User: A helical glutamate stands out on this target, an Asp23/Gls24 family envelope stress response protein from Mycoplasma, because the starting nanobody's CDR2 loop gathers around it. How does the interface look?

The target sequence: MTEEQINELREGIVNSISTVPGLVGLVNKESQAQTLRVLTETNYGKGIDIIPTSKGVEIKIFIIASLNVRTEIVARELSSAVESYFKANNHKISKINIYIKGVK

The starting nanobody: QVQLQESGGGLVQAGGSLRLSCAASGTISSKYVAGWYRQAPGKEREFVATIYSLGSTLYADSVKGRFTISRDNAKNTVYLQMNSLKPEDTAVYYCAVSERALRLLRGEYAYWGQGTQVTVSS

This is the structural model for those sequences.
């Protein structure tokens, strides 16, 4: 996959998940709980890893979730939104992981 | 500067079809992202569809399976094929383009067209 293709997938993921209830925002995977901040739009890519493999795309998404929604529901809805986007655009997912770095 | 001109709107009976066109003129990167939005009287502008520079698409749930966005890069033109139209689809339809895909669902595009009216009669 080219860098341009990976960036387009990243943009599609962000737009697909933007309305999921209980998603507060994306965060840097290396952030610690005491300094956890929602990424700005220019840095949202630091919260999404896209790793091409022979069996499809591996996706890692790092988030802050809302206290108002059970975290497993947030993770399920995020995964569903990403899977739907990839299916509609004929991309294969090999693995998707949602990392909940914090809750607010 | 980029100028966008929508066309193809009009009056159509429910169940009918229309094809909207959005021609871009001026200086724009070949890697632009384009979208369609619509606004009915008394309502907020809502997202309809987006097409990314490499051809990936995203649709609002209300139009999935009925509308198809496409692009012809040689003509710098984006299309919206609208099938199985319903009275609820009545709105002014706006084309928008950007060289960056950030916040597309929030309607933060760099350039907007003037809009074309679509009216679906029952």
């Amino acid at each position: 996959m080219t860098e341009e293709q990976i960036n387009e997938l990243r943009e599609g993921i962000v737009n697909s998940i933007s309305t999921v209830p209980g998603l507060v925002g994306l965060v840097n995977k290396e952030s610690q709980a005491q300094t956890l901040r929602v990424l700005t739009e220019t840095n949202y890519g630091k919260g999404i890893d896209i790793i091409p493999t022979s069996k499809g795309v591996e996706i890692k998404i790092f988030i802050i979730a809302s206290l108002n929604v059970r975290t497993e529901i947030v993770a399920r809805e995020l995964s569903s939104a990403v899977e739907s986007y990839f299916k509609a655009n004929n991309h294969k997912i090999s693995k998707i992981n949602i990392y909940i770095k914090g809750v607010k | 500067q980029v100028q966008l001109q929508e066309s193809g709107g009009g009056l159509v009976q429910a169940g009918g079809s229309l094809r909207l066109s959005c021609a871009a003129s001026g200086t724009i990167s070949s890697k632009y992202v384009a979208g369609w939005y619509r606004q009915a009287p008394g309502k907020e502008r809502e997202f309809v569809a987006t097409i990314y520079s490499l051809g990936s698409t995203l649709y609002a749930d209300s139009v999935k399976g009925r509308f198809t966005i496409s692009r012809d890069n040689a003509k710098n033109t984006v299309y919206l094929q609208m099938n199985s139209l319903k009275p609820e689809d009545t709105a002014v339809y706006y084309c928008a383009v950007s060289e960056r895909a950030l916040r597309l669902l929030r309607g933060e595009y760099a350039y907007w067209g003037q809009g074309t009216q679509v009216t679906v009669s029952s």

Model: That glutamate is E8. CDR2 also reaches the target's N15, Y85 and N89, while CDR3 meets E11, N15, E41 and Y44. Numbering runs sequentially along each chain, and every swap is in the nanobody. All structures and outcomes here are model predictions, plausible but untested by experiment.

User: What does S53R do in CDR2?

Model: The design ranks higher and becomes the baseline. Serine hydrogen-bonds to the target's E8 through both side chain and backbone. Arginine keeps the backbone bond and reaches E11 with a salt bridge, probably a good trade on this acidic helix.

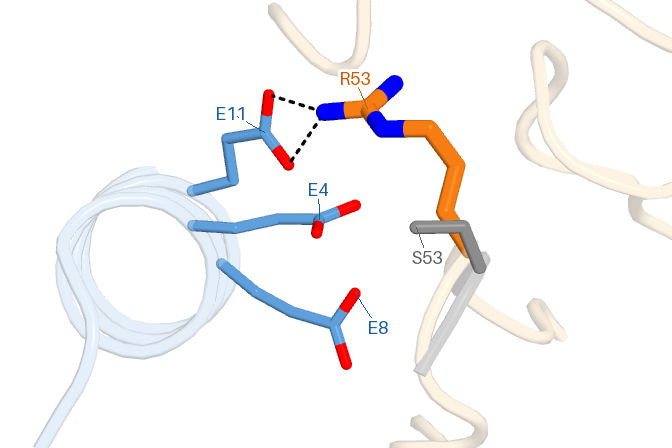
S53R near target E4, E8 and E11, with the old side chain gray, the new one orange and target residues blue. Dashes in these pictures mark polar contacts in a single prediction; the text counts only contacts that most of the models share.

User: What about Y52F in CDR2, with R100K and L102V in CDR3?

Model: This is a better predicted binder, and all three swaps carry forward. F52 gives up tyrosine's hydrogen bond to target N15, stays against E8, E11 and G12, and adds Y85. K100 loses arginine's salt bridge to E41, and V102 touches E41 but no longer Y44. This design alone cannot show which swap helps.

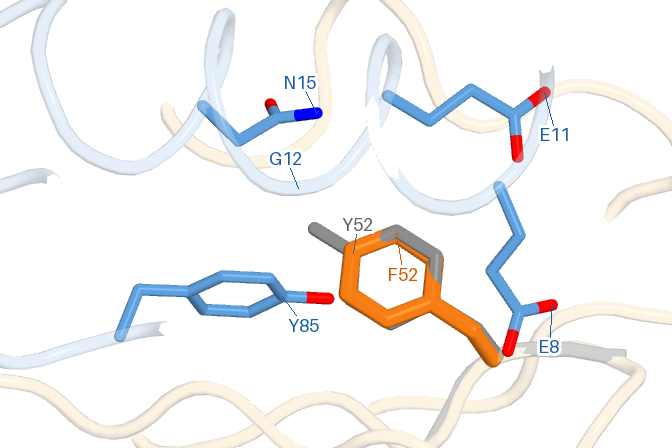
Y52F among target E8, E11, G12, N15 and Y85.

User: And T57S, L58W and R103Y together?

Model: The design ranks far lower, so the baseline stays. S57 keeps the backbone bond to target N89, but bulky W58 leaves N15 for S16 and S84, retaining Y85. Y103 trades E41 for a graze of T42. The nanobody's A101 and L104 also lose their backbone bonds to N15, which may matter, though no single swap can be blamed.

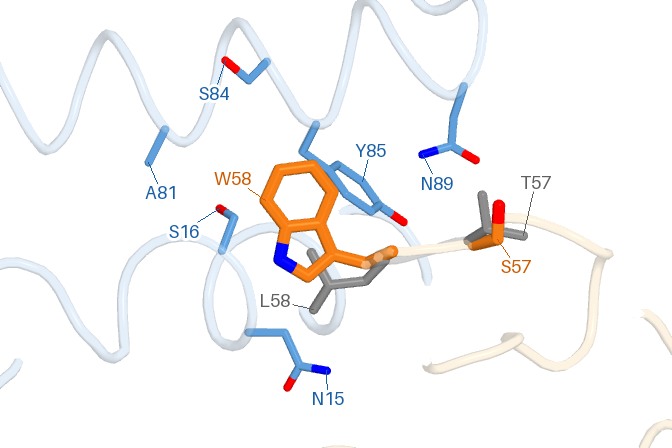
L58W and T57S near target N15, S16, S84, Y85 and N89.

User: How does S56L fare?

Model: The modelled interaction gets much weaker. Leucine adds contact with target L9, Y85 and N89, but cannot make serine's side-chain hydrogen bond to E8. The nanobody's F52 also loses Y85, and L58 loses N15. A small hydroxyl seems more useful here than extra bulk.

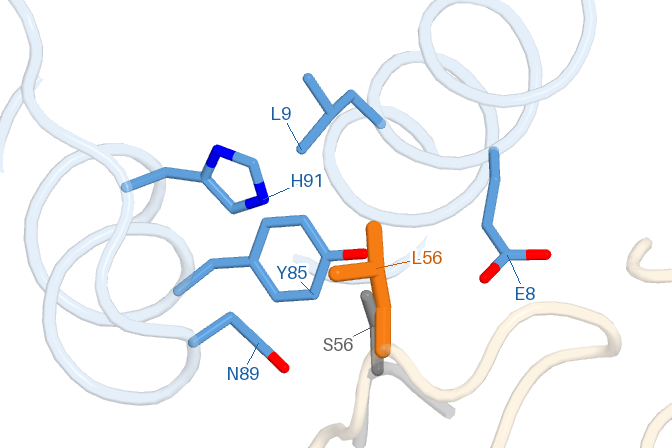
S56L beside target E8, L9, Y85 and N89.

User: What happens with L54F?

Model: It ranks lower. Phenylalanine touches target E4, Q5 and E8 just as leucine does, but the nanobody's S56 loses its hold on E8. The larger ring may nudge the loop out of position.

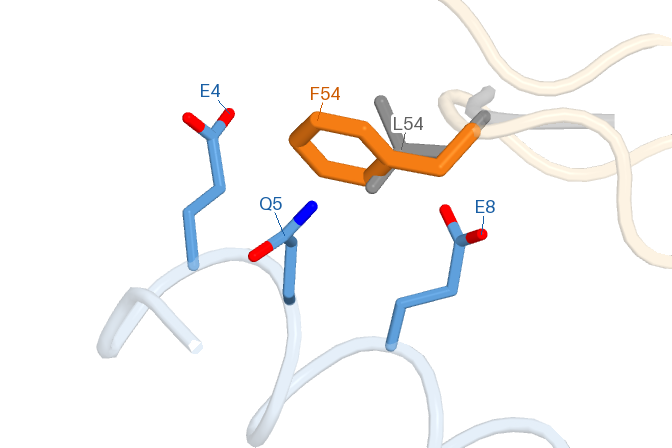
L54F against target E4, Q5 and E8.

User: And S56V?

Model: It is a far poorer predicted binder, with no reliable placement on the target. Valine is closer to serine in size, yet like leucine it lacks a hydroxyl for target E8, the likely common problem.

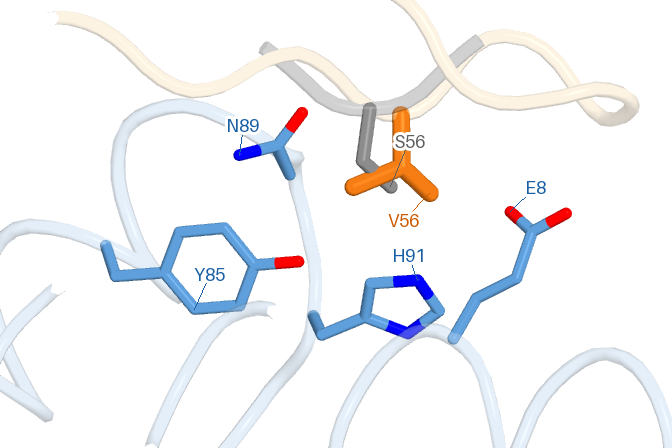
S56V near target E8, Y85 and N89.

User: What does L58P do?

Model: The design ranks much lower, and its position on the target is uncertain. Leucine rests on the target's N15 and Y85. Proline has less reach and no backbone NH, so it may both give up that packing and distort the strand.

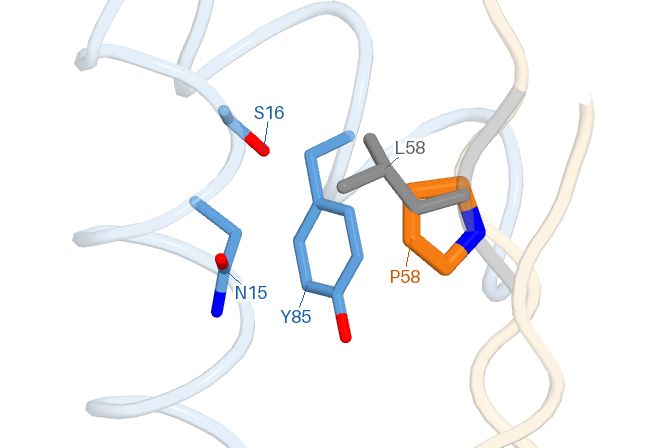
L58P laid onto the baseline's pose, near target N15, S16 and Y85.

User: How about F52M?

Model: The modelled interaction gets weaker. Methionine keeps target E8, G12 and Y85 but loses E11. In CDR3, A101 loses its bond to N15 and V102 leaves E41, while CDR1's K31 gains a salt bridge to E4. A flexible chain apparently fills this spot less well than a flat ring.

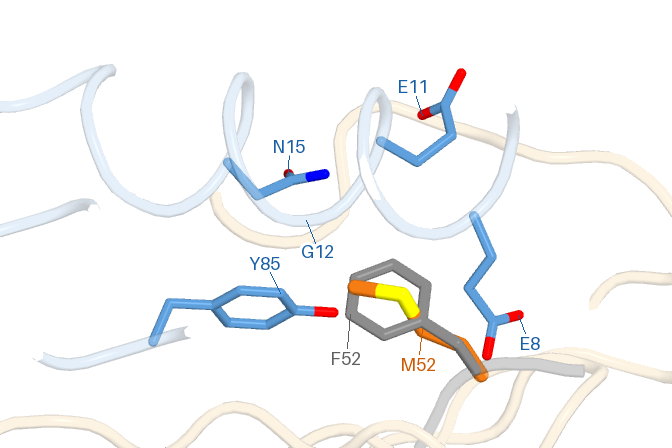
F52M among target E8, E11, G12, N15 and Y85.

User: And F52K?

Model: It ranks far lower, with no dependable binding arrangement predicted. Despite the target's nearby glutamates, phenylalanine lies over G12 and against Y85, where a charged group would probably be costly to bury.

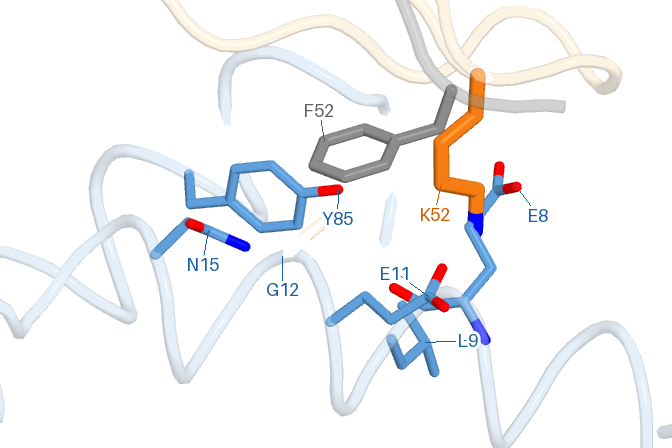
F52K laid onto the baseline's pose, near target E8, E11, G12 and Y85.

User: What comes of F52V, R103Q and L104M?

Model: They give a much poorer predicted binder that cannot be placed with confidence. The swaps remove the ring over target G12, the arginine against E41 and the leucine on N15. Valine may be too short at 52, but the effects cannot be separated.

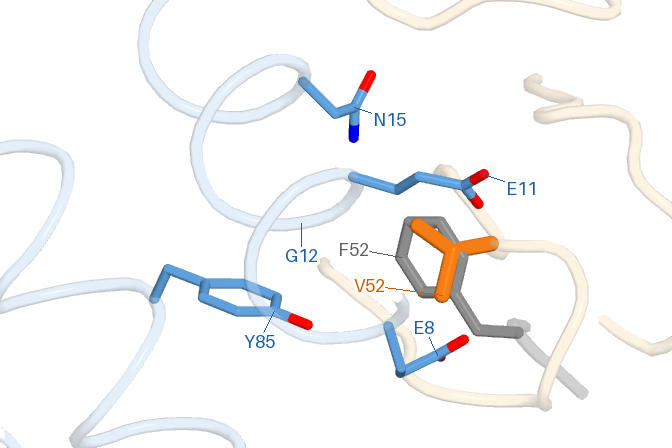
F52V near target E8, E11, G12, N15 and Y85.

User: What about F52R?

Model: Its ranking is far lower, and the complex is unresolved. Arginine has a flat end, but like lysine it brings charge where phenylalanine packs against the target, which plausibly explains both results.

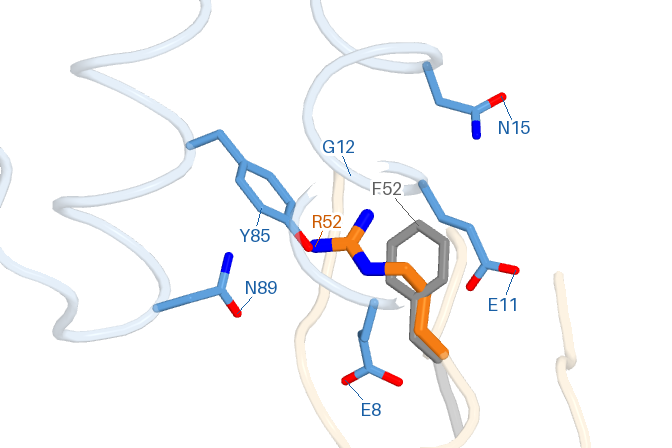
F52R laid onto the baseline's pose, near target E8, E11, G12 and Y85.

User: How does L58A do?

Model: It ranks lower. Alanine loses target N15 and only brushes Y85. CDR3 shifts too: the backbone bond to N15 passes from A101 to V102, which leaves E41. Leucine's reach seems necessary to span N15 and Y85.

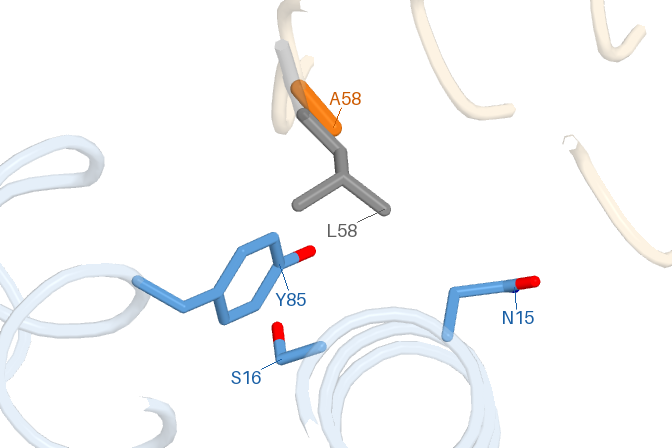
L58A near target N15, S16 and Y85.

User: And F52Y, restoring the original residue?

Model: The modelled interaction gets far weaker. Tyrosine keeps phenylalanine's packing and regains the hydrogen bond to target N15, so the contacts do not explain the drop. This isolated swap does show that the baseline favors phenylalanine, and that an added hydrogen bond need not help.

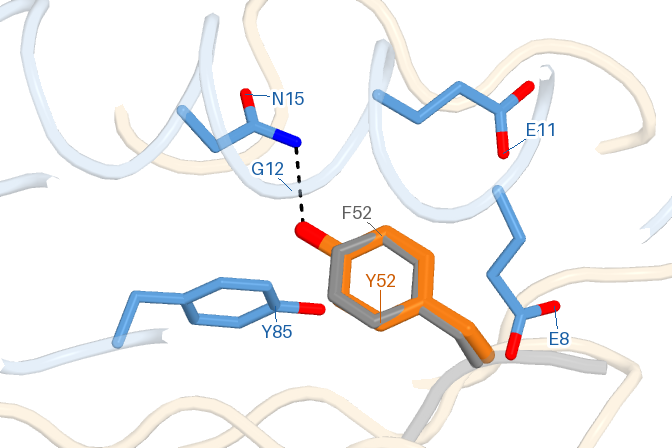
F52Y among target E8, E11, G12, N15 and Y85.

User: What about R53F, L54P and L104I?

Model: The design ranks much lower and finds no convincing fit. Phenylalanine cannot form arginine's salt bridge to target E11, proline cannot donate a backbone hydrogen bond to E8, and isoleucine changes the shape against N15. Any of these could contribute.

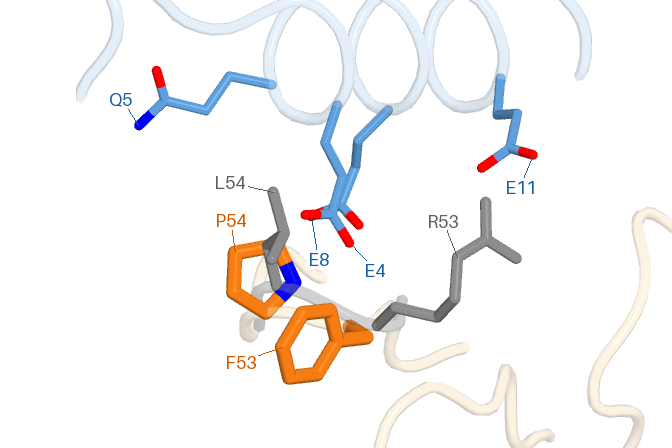
L54P and R53F laid onto the baseline's pose, near target E4, Q5, E8 and E11.

User: What does T57Q change?

Model: The ranking is about level, so the swap is not kept. Both residues bond to target N89 through the backbone, which may be why the side chain makes little difference. The nanobody's G55 gains a backbone bond to E8, without evident benefit.

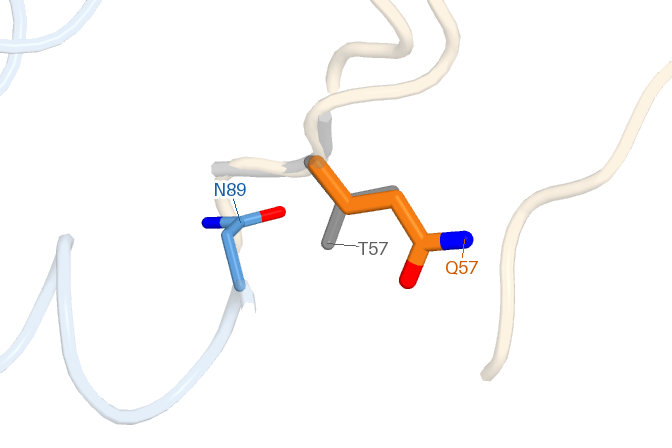
T57Q beside target N89.

User: And F52R, T57M and R103S together?

Model: This is a far poorer predicted binder, with no trustworthy pose. It replaces the ring over target G12, the threonine by N89 and the arginine against E41. F52R does comparable damage alone, so little can be inferred about the other two.

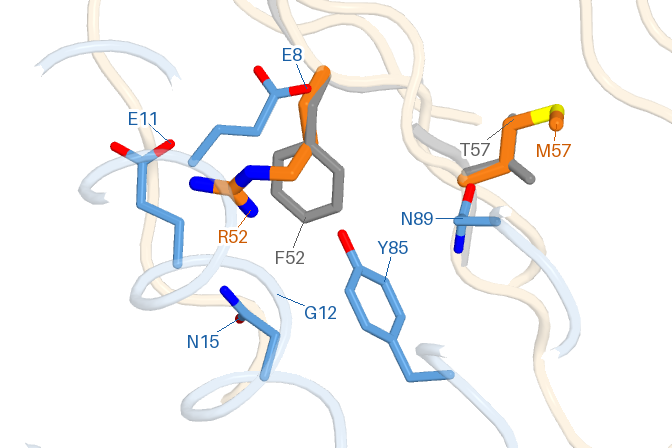
F52R and T57M laid onto the baseline's pose, near target E8, G12, Y85 and N89.

User: What happens with R103G?

Model: The design ranks higher and becomes the baseline. Arginine's packing on target E41 goes, but glycine's backbone hydrogen-bonds to N15, and the nanobody's G55 bonds to E8. Glycine's flexibility may let CDR3 settle closer around N15.

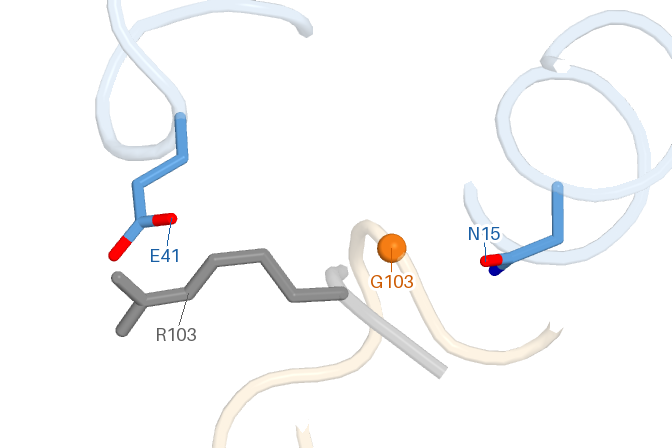
R103G with target N15 and E41.

User: Which design is best overall?

Model: The one carrying Y52F, S53R, R100K, L102V and R103G. It ranks far higher than the start, with a confidently predicted interface.

Its sequence: QVQLQESGGGLVQAGGSLRLSCAASGTISSKYVAGWYRQAPGKEREFVATIFRLGSTLYADSVKGRFTISRDNAKNTVYLQMNSLKPEDTAVYYCAVSEKAVGLLRGEYAYWGQGTQVTVSS

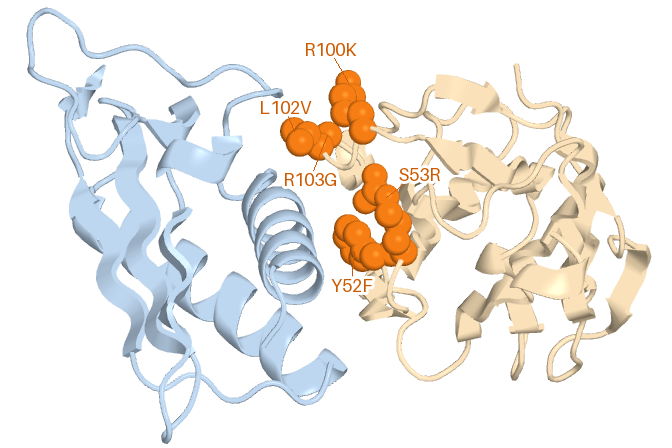
The final complex, with the target pale blue, the nanobody pale orange and side chains that differ from the start as orange spheres.

User: So what does this target want from a binder?

Model: The predictions favor a CDR2 that wraps target E8 with backbone hydrogen bonds from positions 53 to 56, plus a serine hydroxyl at 56. They favor phenylalanine at 52 over G12 and Y85, arginine at 53 for E11, leucine at 54 along E4 and Q5, and leucine at 58 across N15 and Y85. Position 57 holds N89 by its backbone and accepts threonine or glutamine.

In CDR3, they favor glycine at 103, whose backbone joins those of A101 and L104 in bonding to target N15. In the final model, K100 and V102 also engage E41, though their separate contributions are unknown.

The predictions argue against charge, methionine or tyrosine at 52, phenylalanine at 54, hydrophobic replacements for serine at 56, and alanine or proline at 58.